The target is the protein-export protein SecB from Marinobacter nauticus, modelled with this sequence: MAENQQAAGNENQNQPQFALQRIYVKDLSFESPNSPLVFQEQWKPQVNLDLNTSHNKISDNQYEVVLSLTVTAKVGEKVAYIVEIQQGGVFMISGIEGPQLGQMLGAYCPTILFPYAREAIDGIVNKGSFPALMLAPVNFDAIYAQALKRKQEEAAGEAKEEQTH

The starting binder is a nanobody of 122 residues: EVQLVESGGGVVQPGRSLRLSCAASGFTISDYPMHWVRQAPGKGLEWIGNILLFGYTLYNPSLKSLVTISRDDSTNTLYLQMNSLRAEDTAIYYCARNREPFVISMSDIPYWGKGTLVTVSS

Backbone model:
């Protein structure tokens, strides 16, 4: 029978800890450049989603993860709206190192943040008098794996291309 | 209401493989961090690994090459696959669940199974 108590006397020093401590919008912008005339158009939008993730260490065991999304909706040739959001979260993470930490910060944490970003986007789109947005689910694990592969190829021997901006 | 029941333990010969199961009820297994933890005779608890929401897994680095954790959401069952078993793998194996969906803490695990004994002996 397992104890319902705190673990004590653990001989393994690799005890993982993870906690979502705070979720917040860092930046949110909305543009409706062709209102009100765009409202005369039949609502058949083409929706484009650009995303980027980043993270930075705040303290010994705390990380900020930021999910950046840009949604552009067009009807015909006209831009109906552009929404940009930076969705932040503070995560406490310890006892997790190396590749596992990378996947937590680059995939797991953004997966947690995405529904909050989607809700914020849907809310502001509604305030612009546009129909609800139906963003497809995002596979952050696949995106992270692809990004990691690209960085490894660049480090291992690309033709002297530098990642300086 | 939350219940975890391990099975699949028994006596096995060194070098063999064994898969343990943990049947969960009272909650949806994919909504919470789920852990495997073991306790060898006379020893403290040793964390083996977990599976998180969205299917991500974390492993104790010392055991990573020997174990695989998976789950079947349709049967609400957690699995531990162990390979190349050794005498030191003799232990009671527990499945466990953290209190909250986005919290991993080995010092706050309110839900444990009764354990299943694995004995590795020739």
């Amino acid at each position: 029978m397992a104890e319902n108590q705190q673990a004590a006397g653990n001989e393994n020093q690799n005890q993982p800890q993870f906690a979502l401590q705070r979720i917040y919008v860092k930046d949110l912008s909305f543009e409706s450049p062709n209102s009100p005339l765009v409202f005369q158009e039949q609502w058949k939008p083409q929706v484009n989603l650009d995303l980027n993730t980043s993270h930075n260490k705040i303290s010994d065991n705390q990380y900020e993860v930021v999910l950046s999304l840009t949604v552009t909706a067009k009807v015909g040739e006209k831009v109906a709206y552009i929404v940009e959001i930076q969705q932040g979260g503070v995560f406490m993470i310890s006892g997790i190192e190396g590749p596992q930490l990378g996947q937590m910060l680059g995939a797991y944490c953004p997966t947690i943040l995405f529904p909050y970003a989607r809700e914020a986007i849907d809310g502001i789109v509604n305030k612009g008098s546009f129909p609800a947005l139906m963003l497809a689910p995002v596979n952050f694990d696949a995106i992270y794996a692809q990004a990691l592969k690209r960085k490894q190829e660049e480090a291992a021997g690309e033709a002297k291309e530098e990642q300086t901006h | 209401e939350v219940q975890l029941v391990e099975s699949g333990g028994g006596v096995v010969q060194p070098g063999r493989s064994l898969r343990l199961s943990c049947a969960a009820s009272g909650f949806t297994i994919s909504d919470y961090p789920m852990h495997w933890v073991r306790q060898a005779p006379g020893k403290g608890l040793e964390w083996i690994g977990n599976i998180l929401l969205f299917g991500y897994t974390l492993y104790n680095p010392s055991l990573k090459s020997l174990v695989t954790i998976s789950r079947d959401d349709s049967t609400n069952t957690l699995y531990l696959q162990m390979n190349s078993l050794r005498a030191e793998d003799t232990a009671i194996y527990y499945c466990a669940r953290n209190r909250e969906p986005f919290v991993i803490s080995m010092s706050d695990i309110p839900y444990w199974g009764k354990g299943t004994l694995v004995t590795v002996s020739s």

The site has a helical face, where SecB Met104, Ala107, Tyr108 and Thr111 meet the nanobody's CDR2 loop, and a strand running from SecB Gln17 to Leu20, which pairs with the backbone of CDR3. Just before that strand, SecB Gln15 and Pro16 lie in a loop. Residues are numbered sequentially along each chain, not by an antibody convention.

All structures and binding outcomes here are computed, not measured. Each variant is made from the best design so far, called the template, and compared with it.

How would you characterise the effect of p.Met106Ile in CDR3? Predicted binding is impaired. The binder's Met106 rests against SecB Gln15 and Pro16, and isoleucine keeps these contacts while adding backbone hydrogen bonds with SecB Ala8 and Gly9. Framework Leu45 also picks up contacts near the target's N terminus, but the binder's Leu52 loses its hold on SecB Met104. That helical packing may be worth more than the additions.

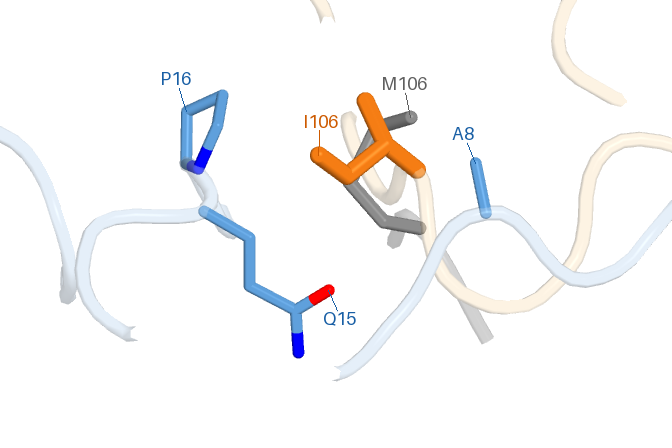
The p.Met106Ile substitution, with the old side chain in gray, the new one in orange, and SecB Ala8, Gln15 and Pro16 in blue. In every panel, a dashed line is a polar contact in that particular model; the text follows the consensus of the predictions, so the two can differ.

If you tried p.Val103Gln, also in CDR3, what would you anticipate? The prediction is a decline. Valine grazes SecB Phe18 and Ala19, whereas glutamine grazes only Phe18. New contacts form near the target's N terminus, but the backbone of the binder's Tyr59 loses its hydrogen bond to SecB Gln100. Valine favors an extended backbone, so it may be better suited to a segment that pairs with a strand.

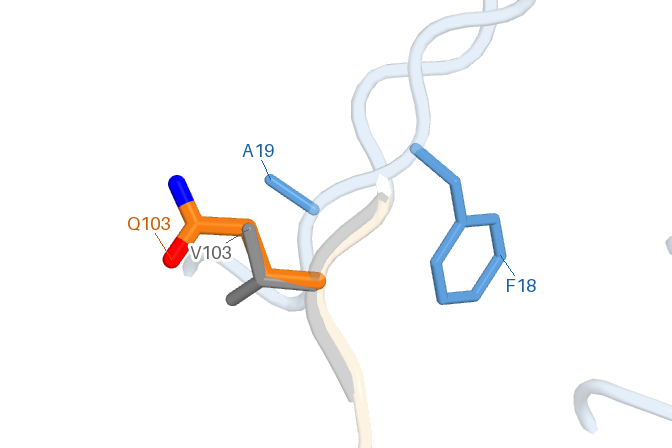
The p.Val103Gln substitution beside SecB Phe18 and Ala19.

Is a variant combining p.Thr57His, p.Phe102Tyr and p.Pro110Thr a poorer binder than the template? No, it is predicted to be about equivalent, and the starting design stays. Like phenylalanine, tyrosine at binder position 102 lies against SecB Leu20 and Ile112 and pairs with the Leu20 backbone. Binder position 57 still only brushes SecB Gln100, and position 110 has no lasting contact. The pose shifts and adds contacts elsewhere, without a clear benefit. In this combination, either aromatic ring seems acceptable at 102.

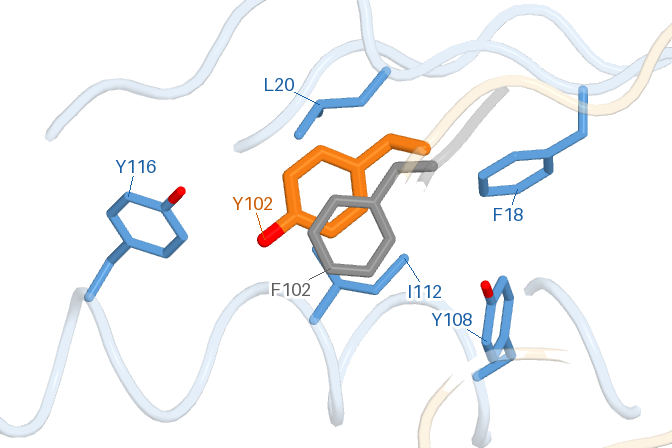
The p.Phe102Tyr substitution among SecB Phe18, Leu20, Tyr108, Ile112 and Tyr116.

Does the p.Tyr56Phe variant hold onto the target as well as before? Yes, and in the model even better, so it becomes the template. In CDR2, Tyr56 lies against SecB Gln103, Ala107, Tyr108 and Asp141 and forms a hydrogen bond to SecB Thr111. Phenylalanine gives up that bond and keeps the packing. A hydroxyl must shed water to enter an interface, and here its hydrogen bond may not repay the cost.

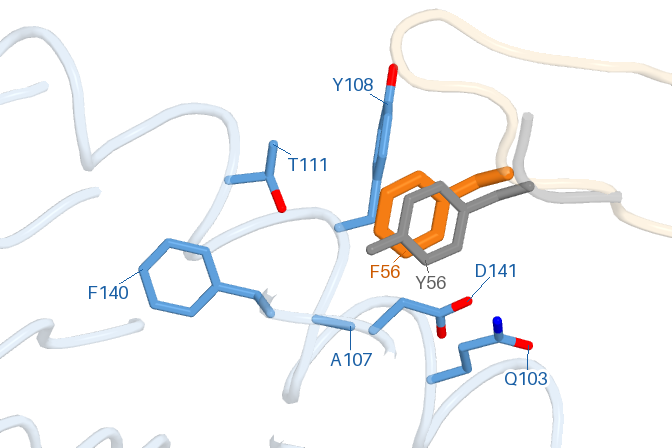
The p.Tyr56Phe substitution with SecB Gln103, Ala107, Tyr108, Thr111, Phe140 and Asp141.

Should you worry that p.Leu53Ile might wreck binding? No, it seems to leave predicted binding alone, and the template is kept. This CDR2 residue goes from a glancing touch on SecB Tyr108 to fuller packing, while the framework gains contacts with SecB Asn4 and Ala8. Extra contacts do not necessarily make a better design.

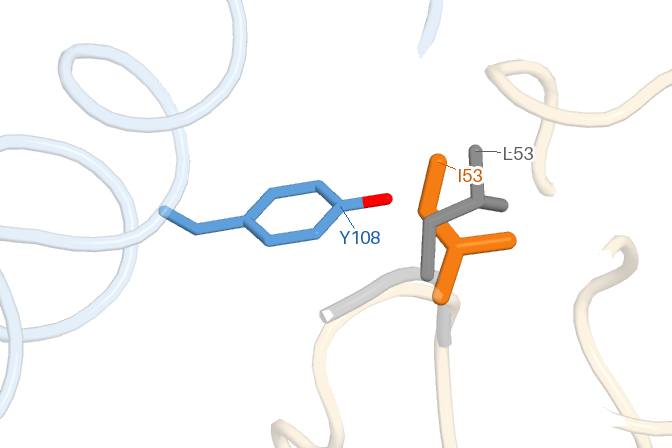
The p.Leu53Ile substitution next to SecB Tyr108.

Can the p.Ile109Tyr variant out-bind the template? No, it is predicted to fall far short. Ile109 in CDR3 has no consistent contact with SecB, yet with tyrosine there the nanobody cannot be placed reliably on the target. The contacts do not explain this, though the larger ring might disturb the shape of the loop.

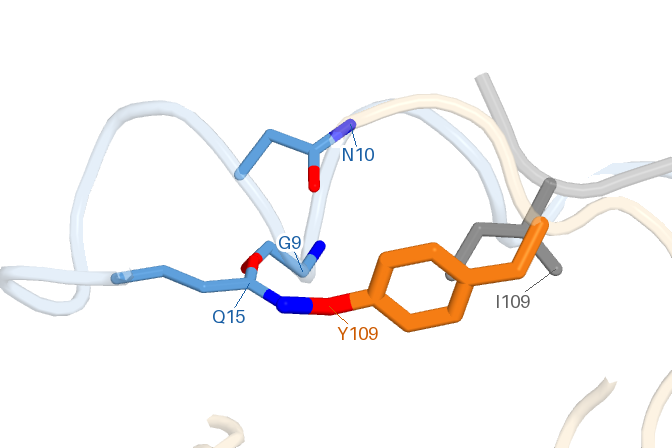
The p.Ile109Tyr substitution with SecB Gly9, Asn10 and Gln15.

How would you describe the outcome of p.Phe56Asp? Computed binding is severely impaired. The template's ring lies across SecB Gln103, Ala107, Tyr108 and Asp141, while the aspartate variant yields no dependable complex. A likely reason is that aspartate removes a broad nonpolar surface and brings a negative charge close to the target's Asp141.

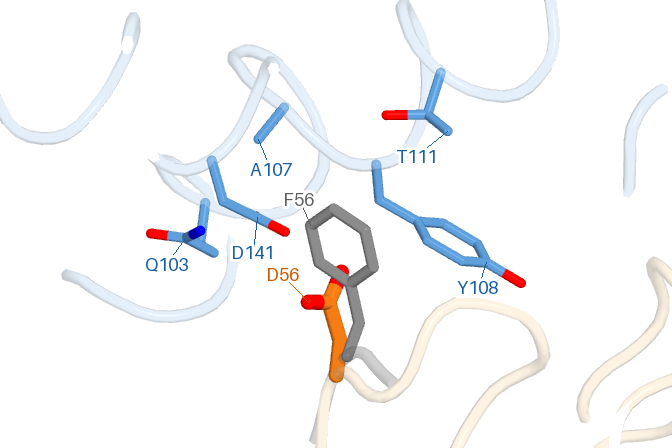
The p.Phe56Asp substitution with SecB Gln103, Ala107, Tyr108, Thr111 and Asp141.

What would you expect from making p.Ile104Tyr, p.Met106His and p.Ile109Ser together? A steep decline is predicted. In the template, the binder's Ile104 lies along SecB Pro16, Gln17 and Phe18 and pairs with the Phe18 backbone, its Met106 meets SecB Gln15 and Pro16, and its Ile109 has no regular partner on the target. With all three CDR3 side chains made more polar, no trustworthy arrangement emerges. Lost hydrophobic packing is plausible, but no single substitution can be blamed.

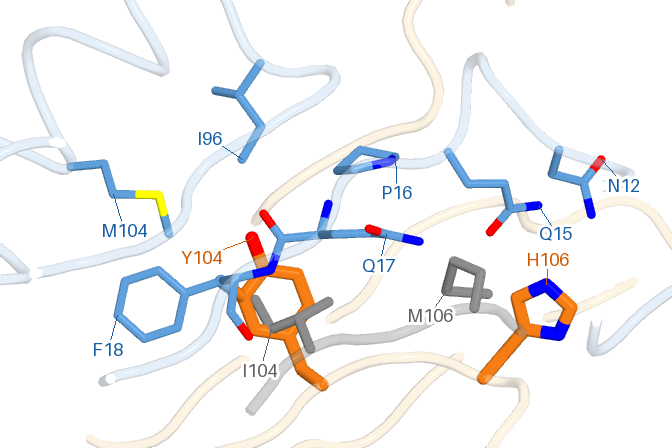
The p.Ile104Tyr and p.Met106His substitutions with SecB Asn12, Gln15, Pro16, Gln17, Phe18, Ile96 and Met104.

Is the variant carrying p.Thr57Lys, p.Asn98Ser and p.Pro110Ala a poorer binder than the template? Yes, it is modelled as poorer. Lysine at binder position 57 skims SecB Gln100 as threonine does, position 98 still has no stable contact, and the new Ala110 just reaches SecB Met1. The pose shifts, however, and the binder's Met106 leaves SecB Gln15 and Pro16 while its Asn60 meets SecB Asn14. The lost packing may explain the decline, though which substitution causes it is unknown.

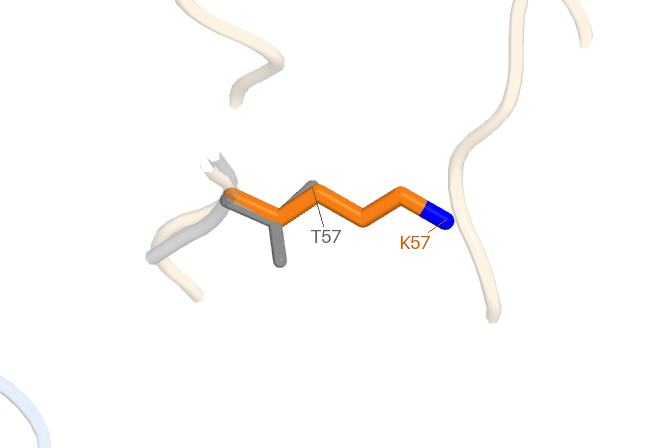
The p.Thr57Lys substitution, with no SecB residue close enough to be drawn.

Does the nanobody hold on as well with p.Leu53Pro? Yes, about as well by prediction, which leaves the template unchanged. Proline, like leucine, makes only light contact with SecB Tyr108. The pose moves, adding hydrogen bonds from the backbone of binder Leu45 and Phe102 to SecB Asn10 and Tyr108 respectively, but also bringing binder Asp108 near the like-charged SecB Glu3. Since leucine, isoleucine and proline fare alike, the side chain at 53 probably contributes little.

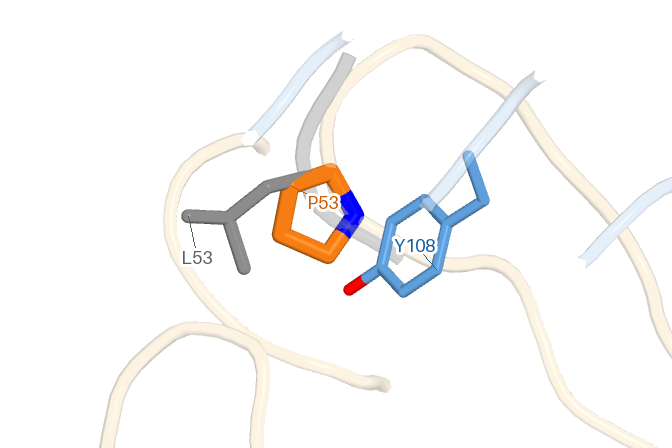
The p.Leu53Pro substitution next to SecB Tyr108.

Is there reason to fear that p.Ile104Phe, p.Ser105Asn and p.Pro110Ala together will spoil binding? No, they are expected to enhance it, and all three enter the template. The binder's Phe104 keeps isoleucine's contacts with SecB Pro16, Gln17 and Phe18, including the backbone pairing, and also reaches SecB Ile96 and Met104. Its neighbor Asn105 settles against SecB Gln17, where serine only brushed SecB Pro16.

Nearby, binder Val103 now rests on SecB Ala19, and the backbone bond between binder Phe102 and SecB Leu20, seen in the starting design, is regained. Binder Met106 loses contact with SecB Pro16. A ring that bridges the target's strand and helix is an attractive explanation for the gain, but no variant tests it alone.

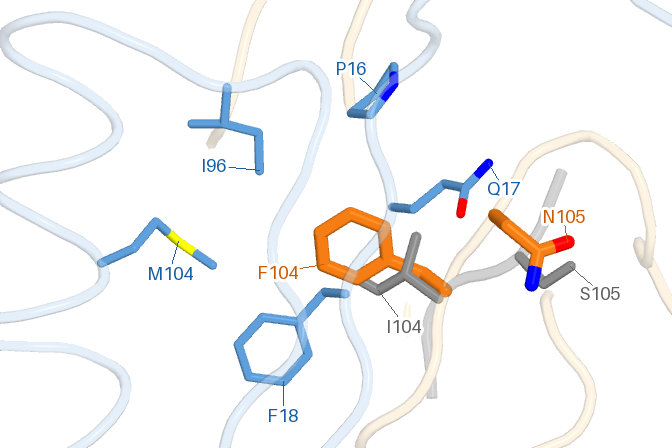
The p.Ile104Phe and p.Ser105Asn substitutions with SecB Pro16, Gln17, Phe18, Ile96 and Met104.

Can the p.Leu52Ile variant out-bind this new template? No, its predicted binding is far worse. Leu52 in CDR2 sits against SecB Met104 and Tyr108, and with isoleucine the model finds no convincing placement for the nanobody. The two side chains are isomers, but isoleucine branches closer to the backbone. This suggests that shape matters here as well as hydrophobicity.

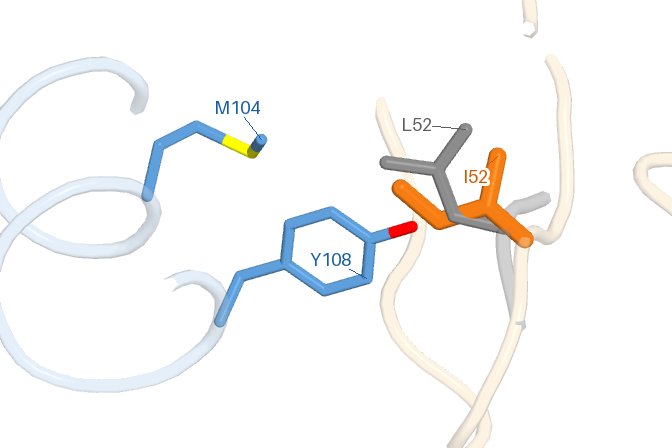
The p.Leu52Ile substitution beside SecB Met104 and Tyr108.

How would you sum up the effect of p.Met34Ile in CDR1? Predicted binding is slightly improved, and the substitution is carried forward. Neither residue makes sustained contact with SecB, so the interface offers no explanation. This position usually points into the nanobody's core, where it could subtly affect how the loops are supported.

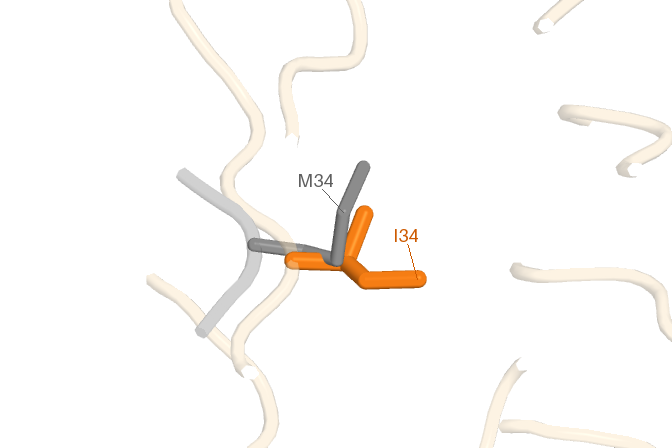
The p.Met34Ile substitution, with no SecB residue near enough to be shown.

If you tried p.Phe56Ser, what outcome would you anticipate? The model gives a large decline in binding. Where phenylalanine covers SecB Gln103, Ala107, Tyr108 and Asp141, serine scarcely reaches Gln103 and Tyr108. The pose shifts: binder Leu58 parts from SecB Met104, binder Phe104 parts from SecB Gln17, and binder Tyr59 loses its backbone bond to SecB Gln100. New framework contacts near the target's N terminus do not compensate. Serine is uncharged yet also fares badly, which points to the missing ring as the problem it shares with aspartate.

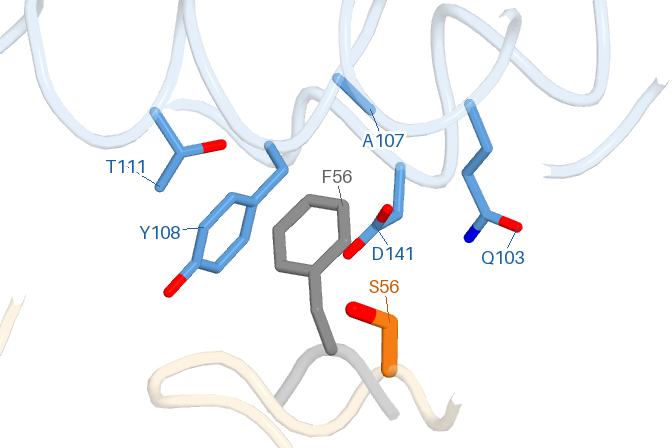
The p.Phe56Ser substitution with SecB Gln103, Ala107, Tyr108, Thr111 and Asp141.

The best design overall carries p.Met34Ile, p.Tyr56Phe, p.Ile104Phe, p.Ser105Asn and p.Pro110Ala, and is predicted to bind far better than the starting nanobody, through a confidently modelled interface. Its sequence is: EVQLVESGGGVVQPGRSLRLSCAASGFTISDYPIHWVRQAPGKGLEWIGNILLFGFTLYNPSLKSLVTISRDDSTNTLYLQMNSLRAEDTAIYYCARNREPFVFNMSDIAYWGKGTLVTVSS

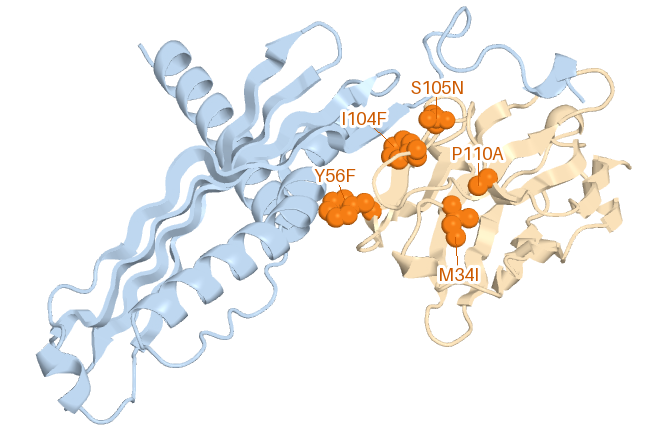
The whole final complex, with SecB in pale blue, the nanobody in pale orange and the side chains that differ from the start as orange spheres.

Against this target, the predictions favor well-fitted nonpolar side chains on the helical face, together with backbone pairing along the strand. In CDR2, that means an aromatic ring at binder position 56, with phenylalanine preferred to tyrosine, and leucine at 52 against SecB Met104 and Tyr108. The binder's Phe54, Leu58 and Tyr59 complete this patch, although no variant tests them. In CDR3, positions 102 and 104 pair with the backbone of SecB Leu20 and Phe18. The favored design has phenylalanine at both and asparagine at 105, with the evidence for each coming only from combined substitutions.

The predictions argue against small polar or acidic residues at binder position 56, isoleucine at 52 or 106, glutamine at 103, tyrosine at 109, and making several hydrophobic CDR3 residues more polar at once. Position 53 is more forgiving. Added contacts with the target's N-terminal stretch are no sign of improvement by themselves, so the priority is to preserve the packing on the helical face and the pairing with the strand.